Residue by residue: a nanobody against a ubiquitin-like domain from Cuscuta

The starting design is a nanobody, and it sits across one face of a ubiquitin-like domain-containing protein from the parasitic plant Cuscuta, touching strands and the loops between them. Structures and outcomes alike are computed: each verdict is a predicted shift in binding, and nobody has measured one. Residues are numbered sequentially along each chain shown, not by an antibody scheme.

Target sequence: MMMMMMMVAVEILTGRWFNVLLGDGATVLDLKKEICVQDKQLPRDRLVLVMDGGGEEQCLMSDDGALLADYGVGDGSHVYLFFTLPPSATSHC

Starting nanobody: QVQLVESGGGLVQAGGSLRLSCAASGSISSKSIPGWYRQAPGKERELVAAILTRDLPQYADSVKGRFTISRDNAKNTVYLQMNSLKPEDTAVYYCNFKELRRTPYEPDDGNYWGKGTPVTVSS

Predicted starting complex, target first:
């Protein structure tokens, strides 16, 4: 039985994208780690991953420990990469 | 179909301010990500600011603390307030609404772009 692998497309702020190969049991944290392998200048703790989860709004993949499959991410999925704001830059109302 | 109209660009002295506006006609998906991008001559287009999830603004490091992105859903409009402008901010600024795609293999990239509004910051 072949272990299921998935290729996830990650699109960066500039509209460029690249593929990341992961096992089907990978977590959000695993994806972030692999993104940082491809671009070591990115601050892993500030990465924000967003995808179309099928609902009315963007799905923010905020739980690093969650399986990608729990967010509906699988082979051929498209995930968008953004960054958090510095805490001191704005006040949250 | 979404049509975007940018305004507010122009010539300004260093240290000055400009406010860019992007009015969208038509229906905009609640899952679309509004943003501003810019392209200086000879350079690739870069993100300036975007709004995630309606209330989570993102900024390029080069503009943090100087630029503020906002939206007015009642007017279907996205704004970019640009303060403390530097000559390095000189570029054509493009409004964008990025419609999320579930896969990367579709014929278009899910972006709706404005035609661009030039900004020149003189020293």
């Amino acid at each position: 039985m072949m272990m299921m692998m998935m290729m996830v497309a990650v699109e960066i702020l500039t509209g460029r994208w690249f593929n990341v190969l992961l096992g089907d049991g990978a977590t959000v944290l695993d994806l972030k780690k692999e993104i940082c392998v491809q671009d070591k200048q990115l601050p892993r703790d500030r990465l924000v991953l967003v995808m179309d989860g099928g609902g009315e709004e963007q799905c923010l993949m905020s739980d690093d420990g969650a399986l990608l499959a729990d967010y509906g991410v699988g082979d051929g999925s498209h995930v968008y990469l953004f960054f958090t704001l510095p805490p001191s830059a704005t006040s949250h109302c | 179909q979404v049509q975007l109209v940018e305004s507010g660009g122009g010539l300004v002295q260093a240290g000055g301010s400009l406010r860019l506006s992007c009015a969208a006609s038509g229906s905009i998906s609640s899952k679309s990500i509004p943003g501003w991008y810019r392209q200086a001559p000879g350079k690739e287009r870069e993100l300036v600011a975007a709004i995630l999830t309606r209330d989570l603004p993102q900024y390029a490091d080069s503009v943090k603390g100087r630029f503020t992105i906002s939206r007015d859903n009642a007017k279907n409009t996205v704004y970019l307030q640009m303060n403390s402008l530097k000559p390095e901010d000189t570029a054509v600024y493009y409004c964008n609404f990025k419609e999320l795609r579930r896969t990367p293999y579709e014929p278009d990239d899910g972006n709706y772009w404005g035609k661009g509004t030039p900004v020149t910051v003189s020293s």

In the starting model, all three binding loops take part. In CDR1, the binder's Lys31 pairs with the target's acidic Asp52, while Ser30 hydrogen-bonds through its side chain to the backbone of Glu56. In CDR2, the binder's Leu52 and Gln58 lie against the target's Phe82. CDR3 runs beside the target's His78 and Tyr80, with Leu100 over Met51 and Tyr80, and Pro104 against Ala9 and Trp17. This design is the first reference, and each candidate below is compared with whatever the reference is at that point.

The first candidate carries S30L, I33A and T103I. The modelled interaction gets weaker, so the reference stays. Ser30 had its side-chain hydrogen bond to Glu56, Ile33 lay on the target's Gln58 and Phe82, and Thr103 only grazed Gly76 and His78. The model gives no trustworthy placement for the variant, so its new contacts are unknown. One likely factor is that leucine's side chain cannot replace serine's hydrogen bond, but the three replacements are not separated.

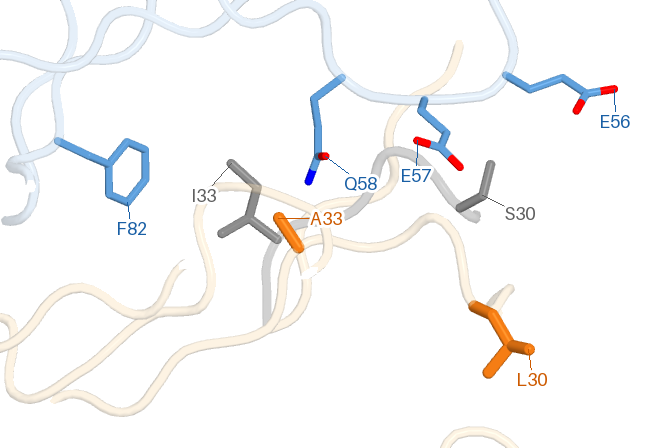
Close-up of S30L and I33A laid onto the earlier design's pose, old side chains gray, new ones orange, and the target's Glu56, Glu57, Gln58 and Phe82 blue. Throughout, dashed lines are the polar contacts of just the one model drawn; the description keeps to bonds found in a majority of the models.

Next come L100M and P104Y, both in CDR3. This candidate is more likely to bind, by the model, and becomes the reference. Met100 keeps leucine's contacts with the target's Met51, Asp52, Gln58 and Tyr80. Tyr104 gives up proline's contacts with Trp17 and His78, but reaches Met7 and Gly76, stays on Ala9, and gains a backbone-to-backbone hydrogen bond with Gly76. The binder's Arg54 loses its salt bridge with Glu57. Tyrosine's larger surface may help here, though the pair was only seen together.

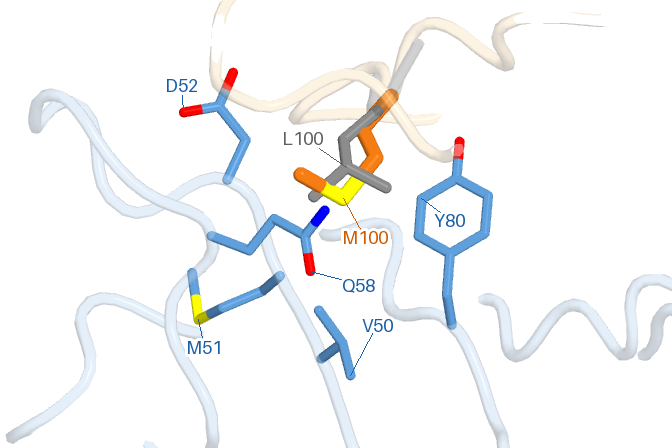
Close-up of L100M with the target's Val50, Met51, Asp52, Gln58 and Tyr80.

S30A and M100K are combined in the following candidate. The predicted binding becomes much weaker, and the reference is kept. Alanine cannot make Ser30's side-chain hydrogen bond to Glu56, and lysine puts a charge where Met100 had lain on Met51 and Tyr80. Either could hurt. No reliable pose emerges to show which matters more.

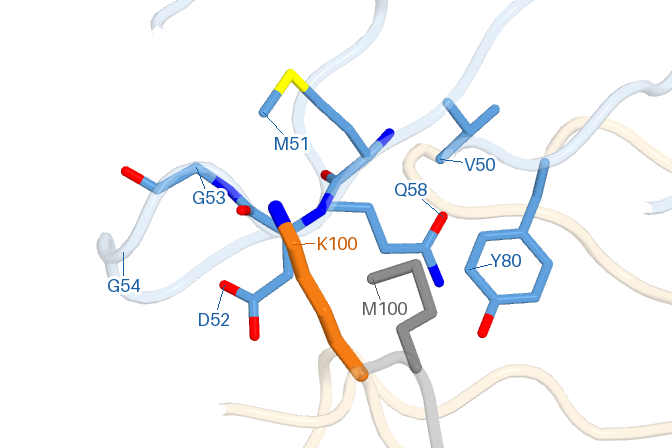
Close-up of M100K laid onto the earlier design's pose, with the target's Val50, Met51, Asp52, Gly53, Gly54, Gln58 and Tyr80.

Another candidate has T53Q in CDR2 and R101W in CDR3. By the model it is far less likely to bind, and it is dropped. Thr53 had touched the target's Gln58 and Leu60 and hydrogen-bonded to Gln58 through its backbone; Arg101 had lain on His78, with its own backbone hydrogen bond to Tyr80. Tryptophan's bulk may not suit the place arginine held, but without a dependable pose this remains a guess.

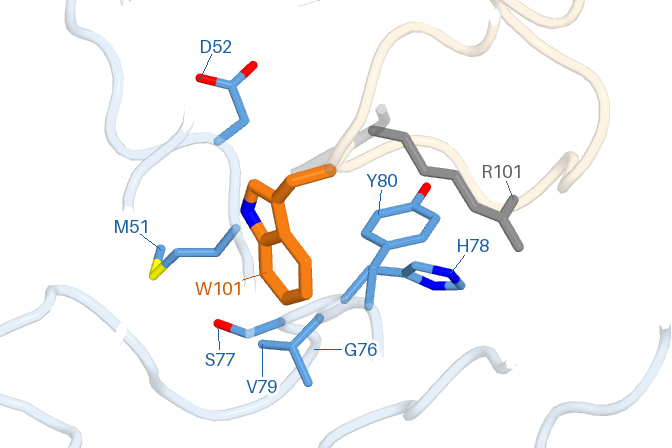
Close-up of R101W laid onto the earlier design's pose, with the target's Met51, Asp52, Gly76, Ser77, His78, Val79 and Tyr80.

S30L returns, this time with Q58K at the end of CDR2. The modelled interaction gets much weaker, and the reference does not change. The binder's Gln58 had rested on the target's Phe82. A charged lysine is probably a poor match for that greasy ring, while S30L again removes a side-chain hydrogen bond. The placement of the new side chains is too uncertain to say more.

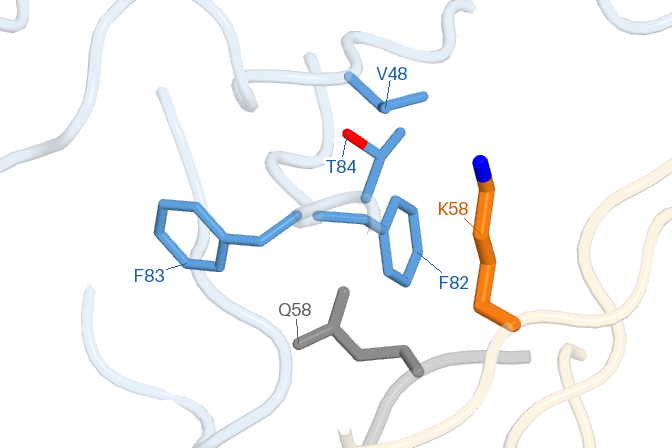
Close-up of Q58K with the target's Val48, Phe82, Phe83 and Thr84.

The candidate with I33L and T103V makes two modest changes of shape and polarity. Its predicted binding is weaker, so it is not carried forward. Ile33 had lain against the target's Leu13 and Phe82, and Thr103 against Gly76. Leucine is as greasy as isoleucine, and valine is close to threonine in size, so the known contacts don't explain the drop.

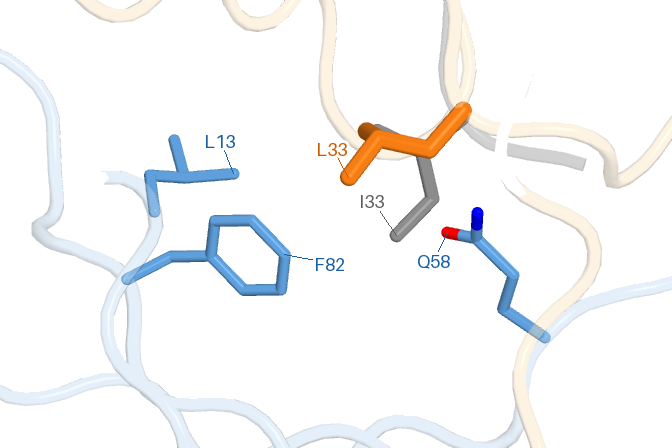
Close-up of I33L with the target's Leu13, Gln58 and Phe82.

K98H, R101K and Y105L, all in CDR3, are tried together. The model sees practically no difference, and the reference stays in place. His98 swaps lysine's salt bridge with the target's Glu11 for a hydrogen bond to Tyr80 and still lies on Leu13 and Tyr80. Lys101 preserves both of arginine's contacts, with His78 and Tyr80. Leu105 loses tyrosine's touch on Gly76. The small charge-preserving change at 101 seems tolerable in this setting, although effects of the three could be cancelling.

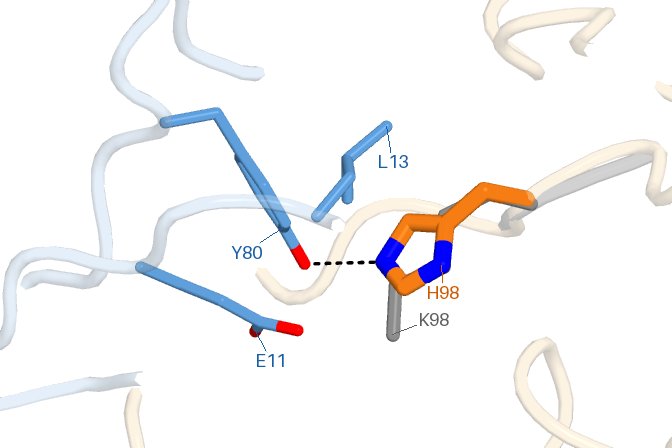
Close-up of K98H with the target's Glu11, Leu13 and Tyr80.

P57A in CDR2 joins T103Y in CDR3. This candidate is far more likely to bind, by the model, and is the new reference. Pro57 had no lasting contact, and Ala57 only grazes the target's Phe82 and Phe83; Tyr103 stays on Gly76, as threonine did. Nearby, the binder's Leu56 now reaches Val48 and Thr84, and Leu52 reaches Gln58. Against that, Ser32 and Thr53 lose their backbone hydrogen bonds to Gln58. Such mixed contacts don't account for so large a gain, nor do they divide the credit.

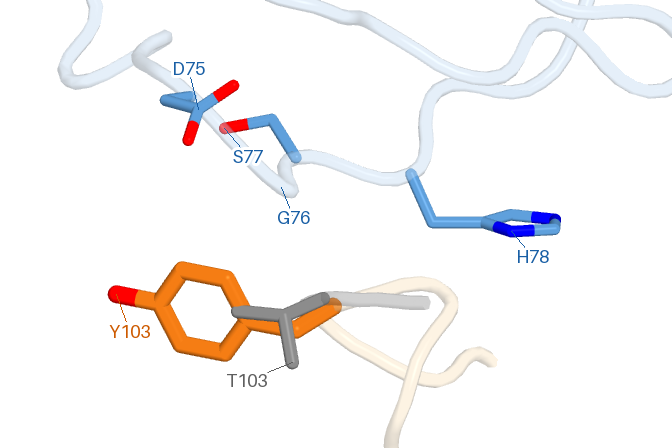
Close-up of T103Y with the target's Asp75, Gly76, Ser77 and His78.

With I33V and R102Y, the predicted interaction is far weaker, and the candidate is set aside. Ile33 had covered the target's Leu13 and Phe82. Arg102 had lain along Asp52 and shared a backbone-to-backbone hydrogen bond with His78. Tyrosine gives up a positive charge beside an acidic residue, a plausible cost, but valine's smaller size may add to it. The modelled pose is too unsure to separate them.

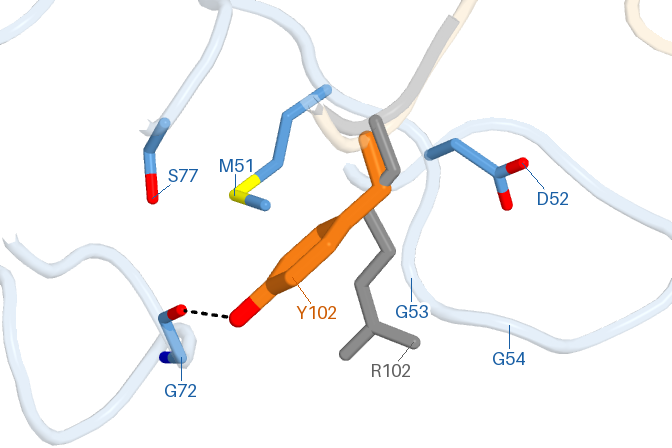
Close-up of R102Y with the target's Met51, Asp52, Gly53, Gly54, Gly72 and Ser77.

M100L and R101Y are the next pair. Modelled binding drops sharply, leaving the reference as it was. Met100 had spread over the target's Val50, Met51, Asp52, Gln58 and Tyr80, and Arg101 had touched His78 while its backbone bonded to Tyr80. Leucine at 100 made similar contacts in the starting design, so the loss of arginine's long, charged side chain is the more natural suspect. That is an inference, since no confident placement supports it.

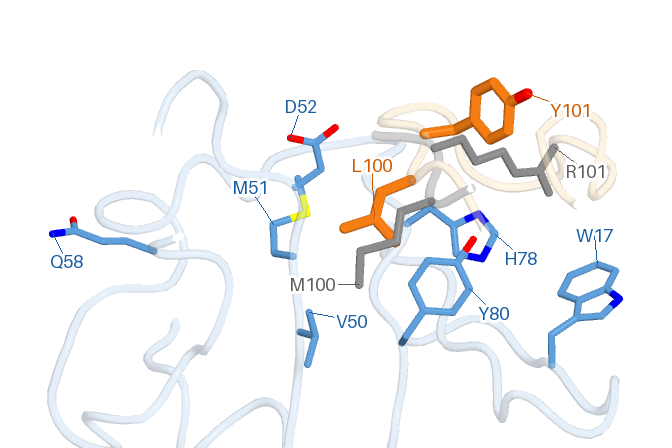
Close-up of M100L and R101Y with the target's Trp17, Val50, Met51, Asp52, Gln58, His78 and Tyr80.

L52A, T53I and Y103K arrive together. The modelled interaction gets stronger, and these replacements are carried forward. Ala52 retains only Phe82 of leucine's contacts, losing the target's Val50 and Gln58. Ile53 makes up ground: where Thr53 had no lasting contact, it touches Gln58 and Leu60 and hydrogen-bonds to Gln58 through its backbone. Lys103 stays on Gly76. A greasier side chain at 53 plausibly suits Leu60, but the credit belongs to the trio.

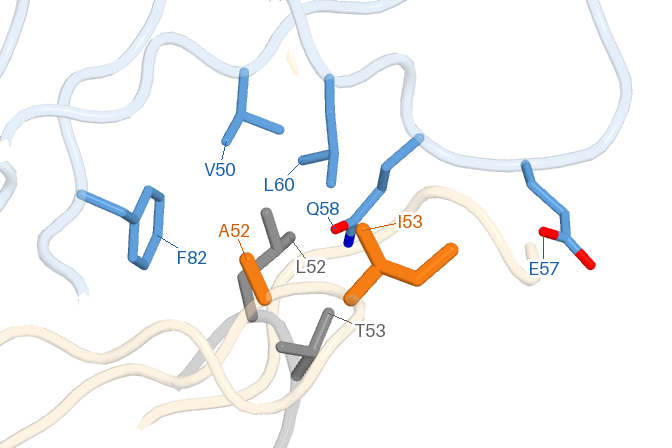
Close-up of L52A and T53I with the target's Val50, Glu57, Gln58, Leu60 and Phe82.

The candidate with K31R and K103L keeps one charge and removes another. It is less likely to bind, by the model, and the reference remains. Arg31 maintains the salt bridge with the target's Asp52 and the hydrogen bonds to Gly55 and Gln58, but no longer lies snugly on Asp52 and Gly55. Leu103 still touches Gly76. The slightly looser fit of arginine may contribute, as may the charge lost at 103.

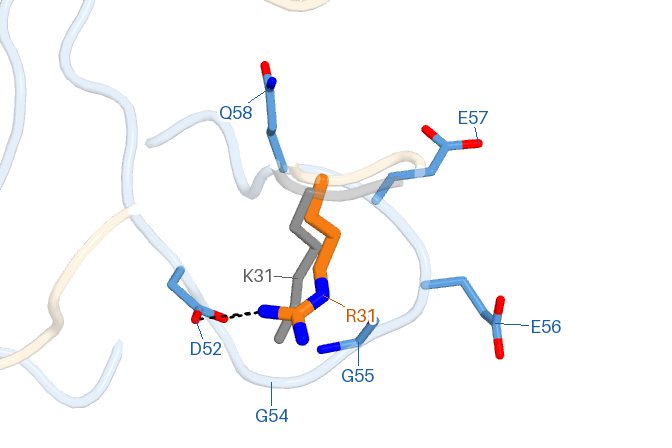
Close-up of K31R with the target's Asp52, Gly54, Gly55, Glu56, Glu57 and Gln58.

K103T and Y104P bring back the starting residues at both positions. Predicted binding weakens, and the candidate is not kept. Thr103 still touches Gly76. Pro104 holds on to the target's Ala9, Trp17 and His78, but loses Met7, Gly76 and the backbone-to-backbone hydrogen bond with Gly76; the neighboring Tyr105 also comes away from Gly76. Proline's smaller side chain probably covers less of this patch.

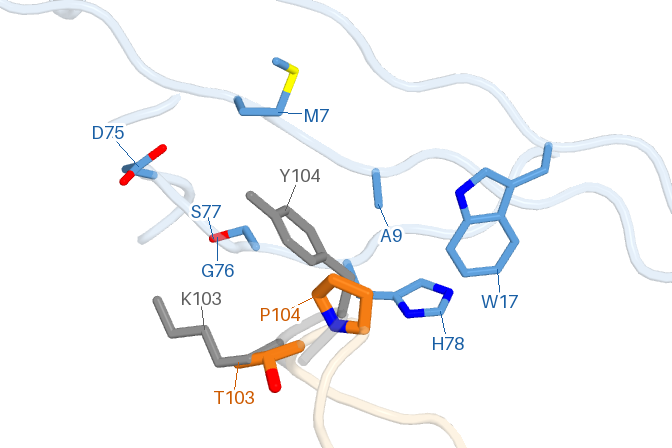
Close-up of K103T and Y104P with the target's Met7, Ala9, Trp17, Asp75, Gly76, Ser77 and His78.

I53T in CDR2 is paired with E99Y in CDR3. The model now predicts much weaker binding, so the reference holds. Thr53 merely skims the target's Gln58 and Leu60, and the backbone hydrogen bond to Gln58 is gone. Tyr99 grazes Tyr80, just as Glu99 did. The binder's Leu56 also withdraws from Leu60 and Thr84, even as Lys98 regains a salt bridge with Glu11. Threonine's smaller, more polar side chain likely suits Leu60 less well, though E99Y cannot be cleared.

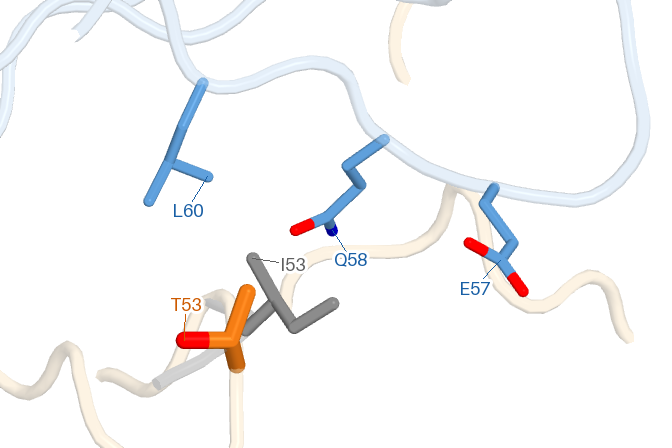
Close-up of I53T with the target's Glu57, Gln58 and Leu60.

A50Y and Y104N form another pair. The predicted interaction becomes far weaker, and nothing is carried forward. Ala50 had touched the target's Phe82; Tyr50 touches Leu13 instead. Asn104 keeps Ala9, Gly76 and the backbone hydrogen bond with Gly76, but gives up Met7, Trp17 and His78. Around them, the binder's Ile53 and Leu56 both lose Leu60. Asparagine lacks tyrosine's aromatic ring, and the bulk added at 50 may disturb CDR2; the pair leaves both possibilities open.

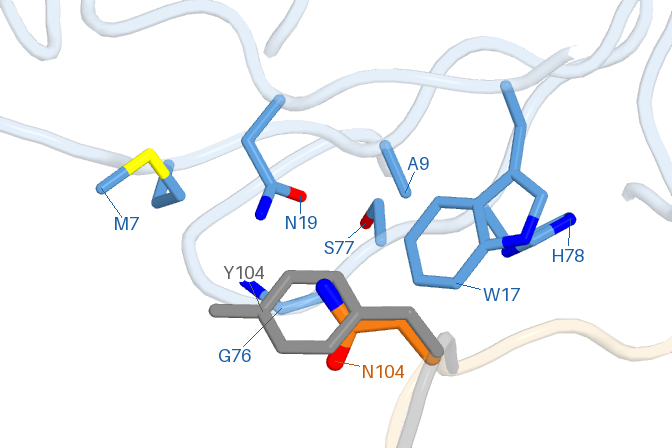
Close-up of Y104N with the target's Met7, Ala9, Trp17, Asn19, Gly76, Ser77 and His78.

For L56P with Y105V, the modelled binding is again far weaker, and the reference is unchanged. Leu56 had touched the target's Val48, Leu60, Phe82 and Thr84; Pro56 retains only Val48 and Phe82. Val105 leaves Gly76 and just brushes His78. The binder's Ile53 loses Leu60 too, and Lys103 loses Gly76. The shrinking greasy contact in CDR2 is a reasonable partial explanation.

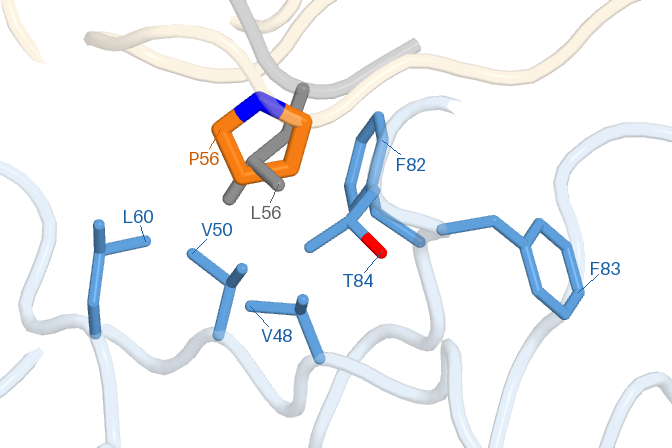
Close-up of L56P with the target's Val48, Val50, Leu60, Phe82, Phe83 and Thr84.

I53L and Q58V both fall in CDR2. This candidate is more likely to bind, by the model, and becomes the reference. Leu53 repeats isoleucine's contacts with the target's Gln58 and Leu60, including the backbone hydrogen bond. Val58 gives up glutamine's side-chain hydrogen bonds to the backbones of Leu13 and Leu81, yet lies on Ile12, Phe82 and Phe83. Nonpolar valine plausibly suits those greasy neighbors better.

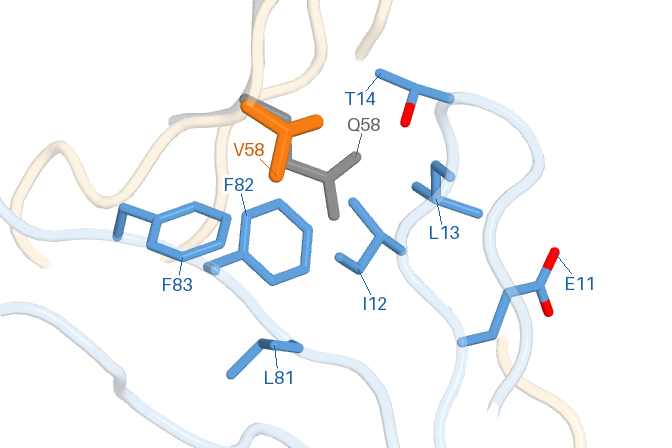
Close-up of Q58V with the target's Glu11, Ile12, Leu13, Thr14, Leu81, Phe82 and Phe83.

L53K and V58H change the same two positions. The modelled interaction gets much weaker, and the reference stays. Lys53 looks good on paper: it keeps leucine's contacts and adds a salt bridge with the target's Glu57 and a side-chain hydrogen bond to the backbone of Gln58. His58 stays on Ile12 and Phe83 but loses Phe82. The more polar histidine may fit this greasy spot poorly; the added bonds at 53 evidently do not rescue the pair.

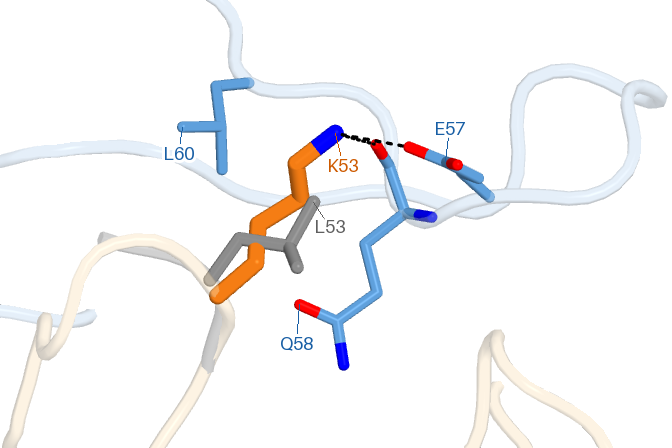
Close-up of L53K with the target's Glu57, Gln58 and Leu60.

K103G and Y104S trim two neighboring CDR3 side chains. Predicted binding falls a long way, and the candidate is rejected. Gly103 loses lysine's side-chain hydrogen bond to the backbone of the target's Asp75 and only skims Gly76, Ser77 and His78. Ser104 keeps the backbone hydrogen bond with Gly76 but none of tyrosine's contacts with Met7, Ala9 and His78. Lost side-chain surface is the likely reason, shared between the two positions.

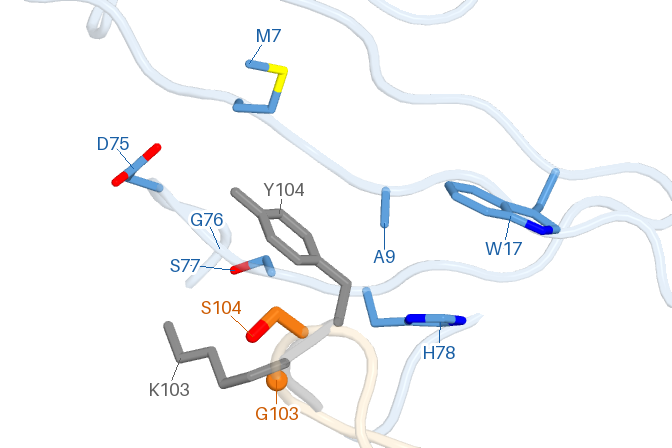
Close-up of K103G and Y104S with the target's Met7, Ala9, Trp17, Asp75, Gly76, Ser77 and His78.

The overall best is therefore the candidate that introduced I53L and Q58V. Relative to the starting design it carries L52A, T53L, P57A, Q58V, L100M, T103K and P104Y, and its predicted binding is far stronger.

Best design: QVQLVESGGGLVQAGGSLRLSCAASGSISSKSIPGWYRQAPGKERELVAAIALRDLAVYADSVKGRFTISRDNAKNTVYLQMNSLKPEDTAVYYCNFKEMRRKYYEPDDGNYWGKGTPVTVSS

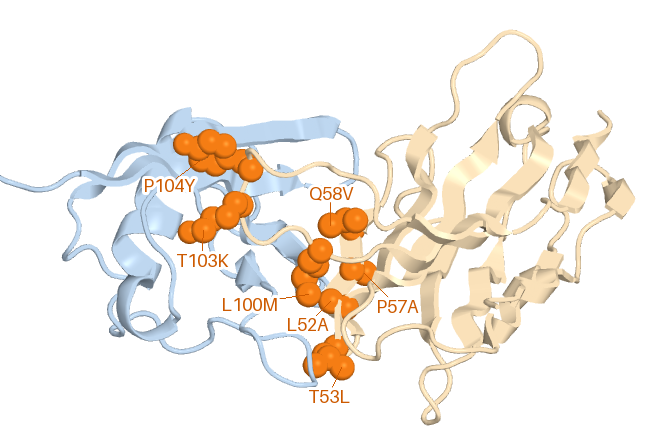
The whole final complex, target pale blue and binder pale orange, with the side chains that differ from the start as orange spheres.

What does this target want from a binder? Every candidate combined replacements, so these are leanings in the predictions, not isolated effects. In CDR3, they favor tyrosine at 104, across the target's Met7, Ala9, Gly76 and His78; proline, asparagine and serine all appear in weaker candidates. Methionine at 100 suits the surface around Met51 and Tyr80, and lysine there looks risky. Position 101 favors a long basic side chain: lysine passes in a neutral trio, while tryptophan and tyrosine accompany large losses. Arginine at 102 sits sensibly beside acidic Asp52. Position 103 is harder to read, since threonine, tyrosine and lysine each serve in some reference, but lysine is the one to keep.

In CDR2, the target's Leu60, Phe82 and Phe83 call for greasy side chains: leucine or isoleucine at 53, leucine at 56 and valine at 58. Avoid charge or extra polarity at 58, and don't count on a new salt bridge at 53 to make up for it. Small alanines at 50, 52 and 57 are compatible with the best design, though the contacts don't show why 57 should help. In CDR1, keep Ser30 for its hydrogen bond to Glu56, Lys31 for Asp52, and Ile33 for Leu13 and Phe82; every candidate that changes one of them is predicted to be weaker, always with other replacements present.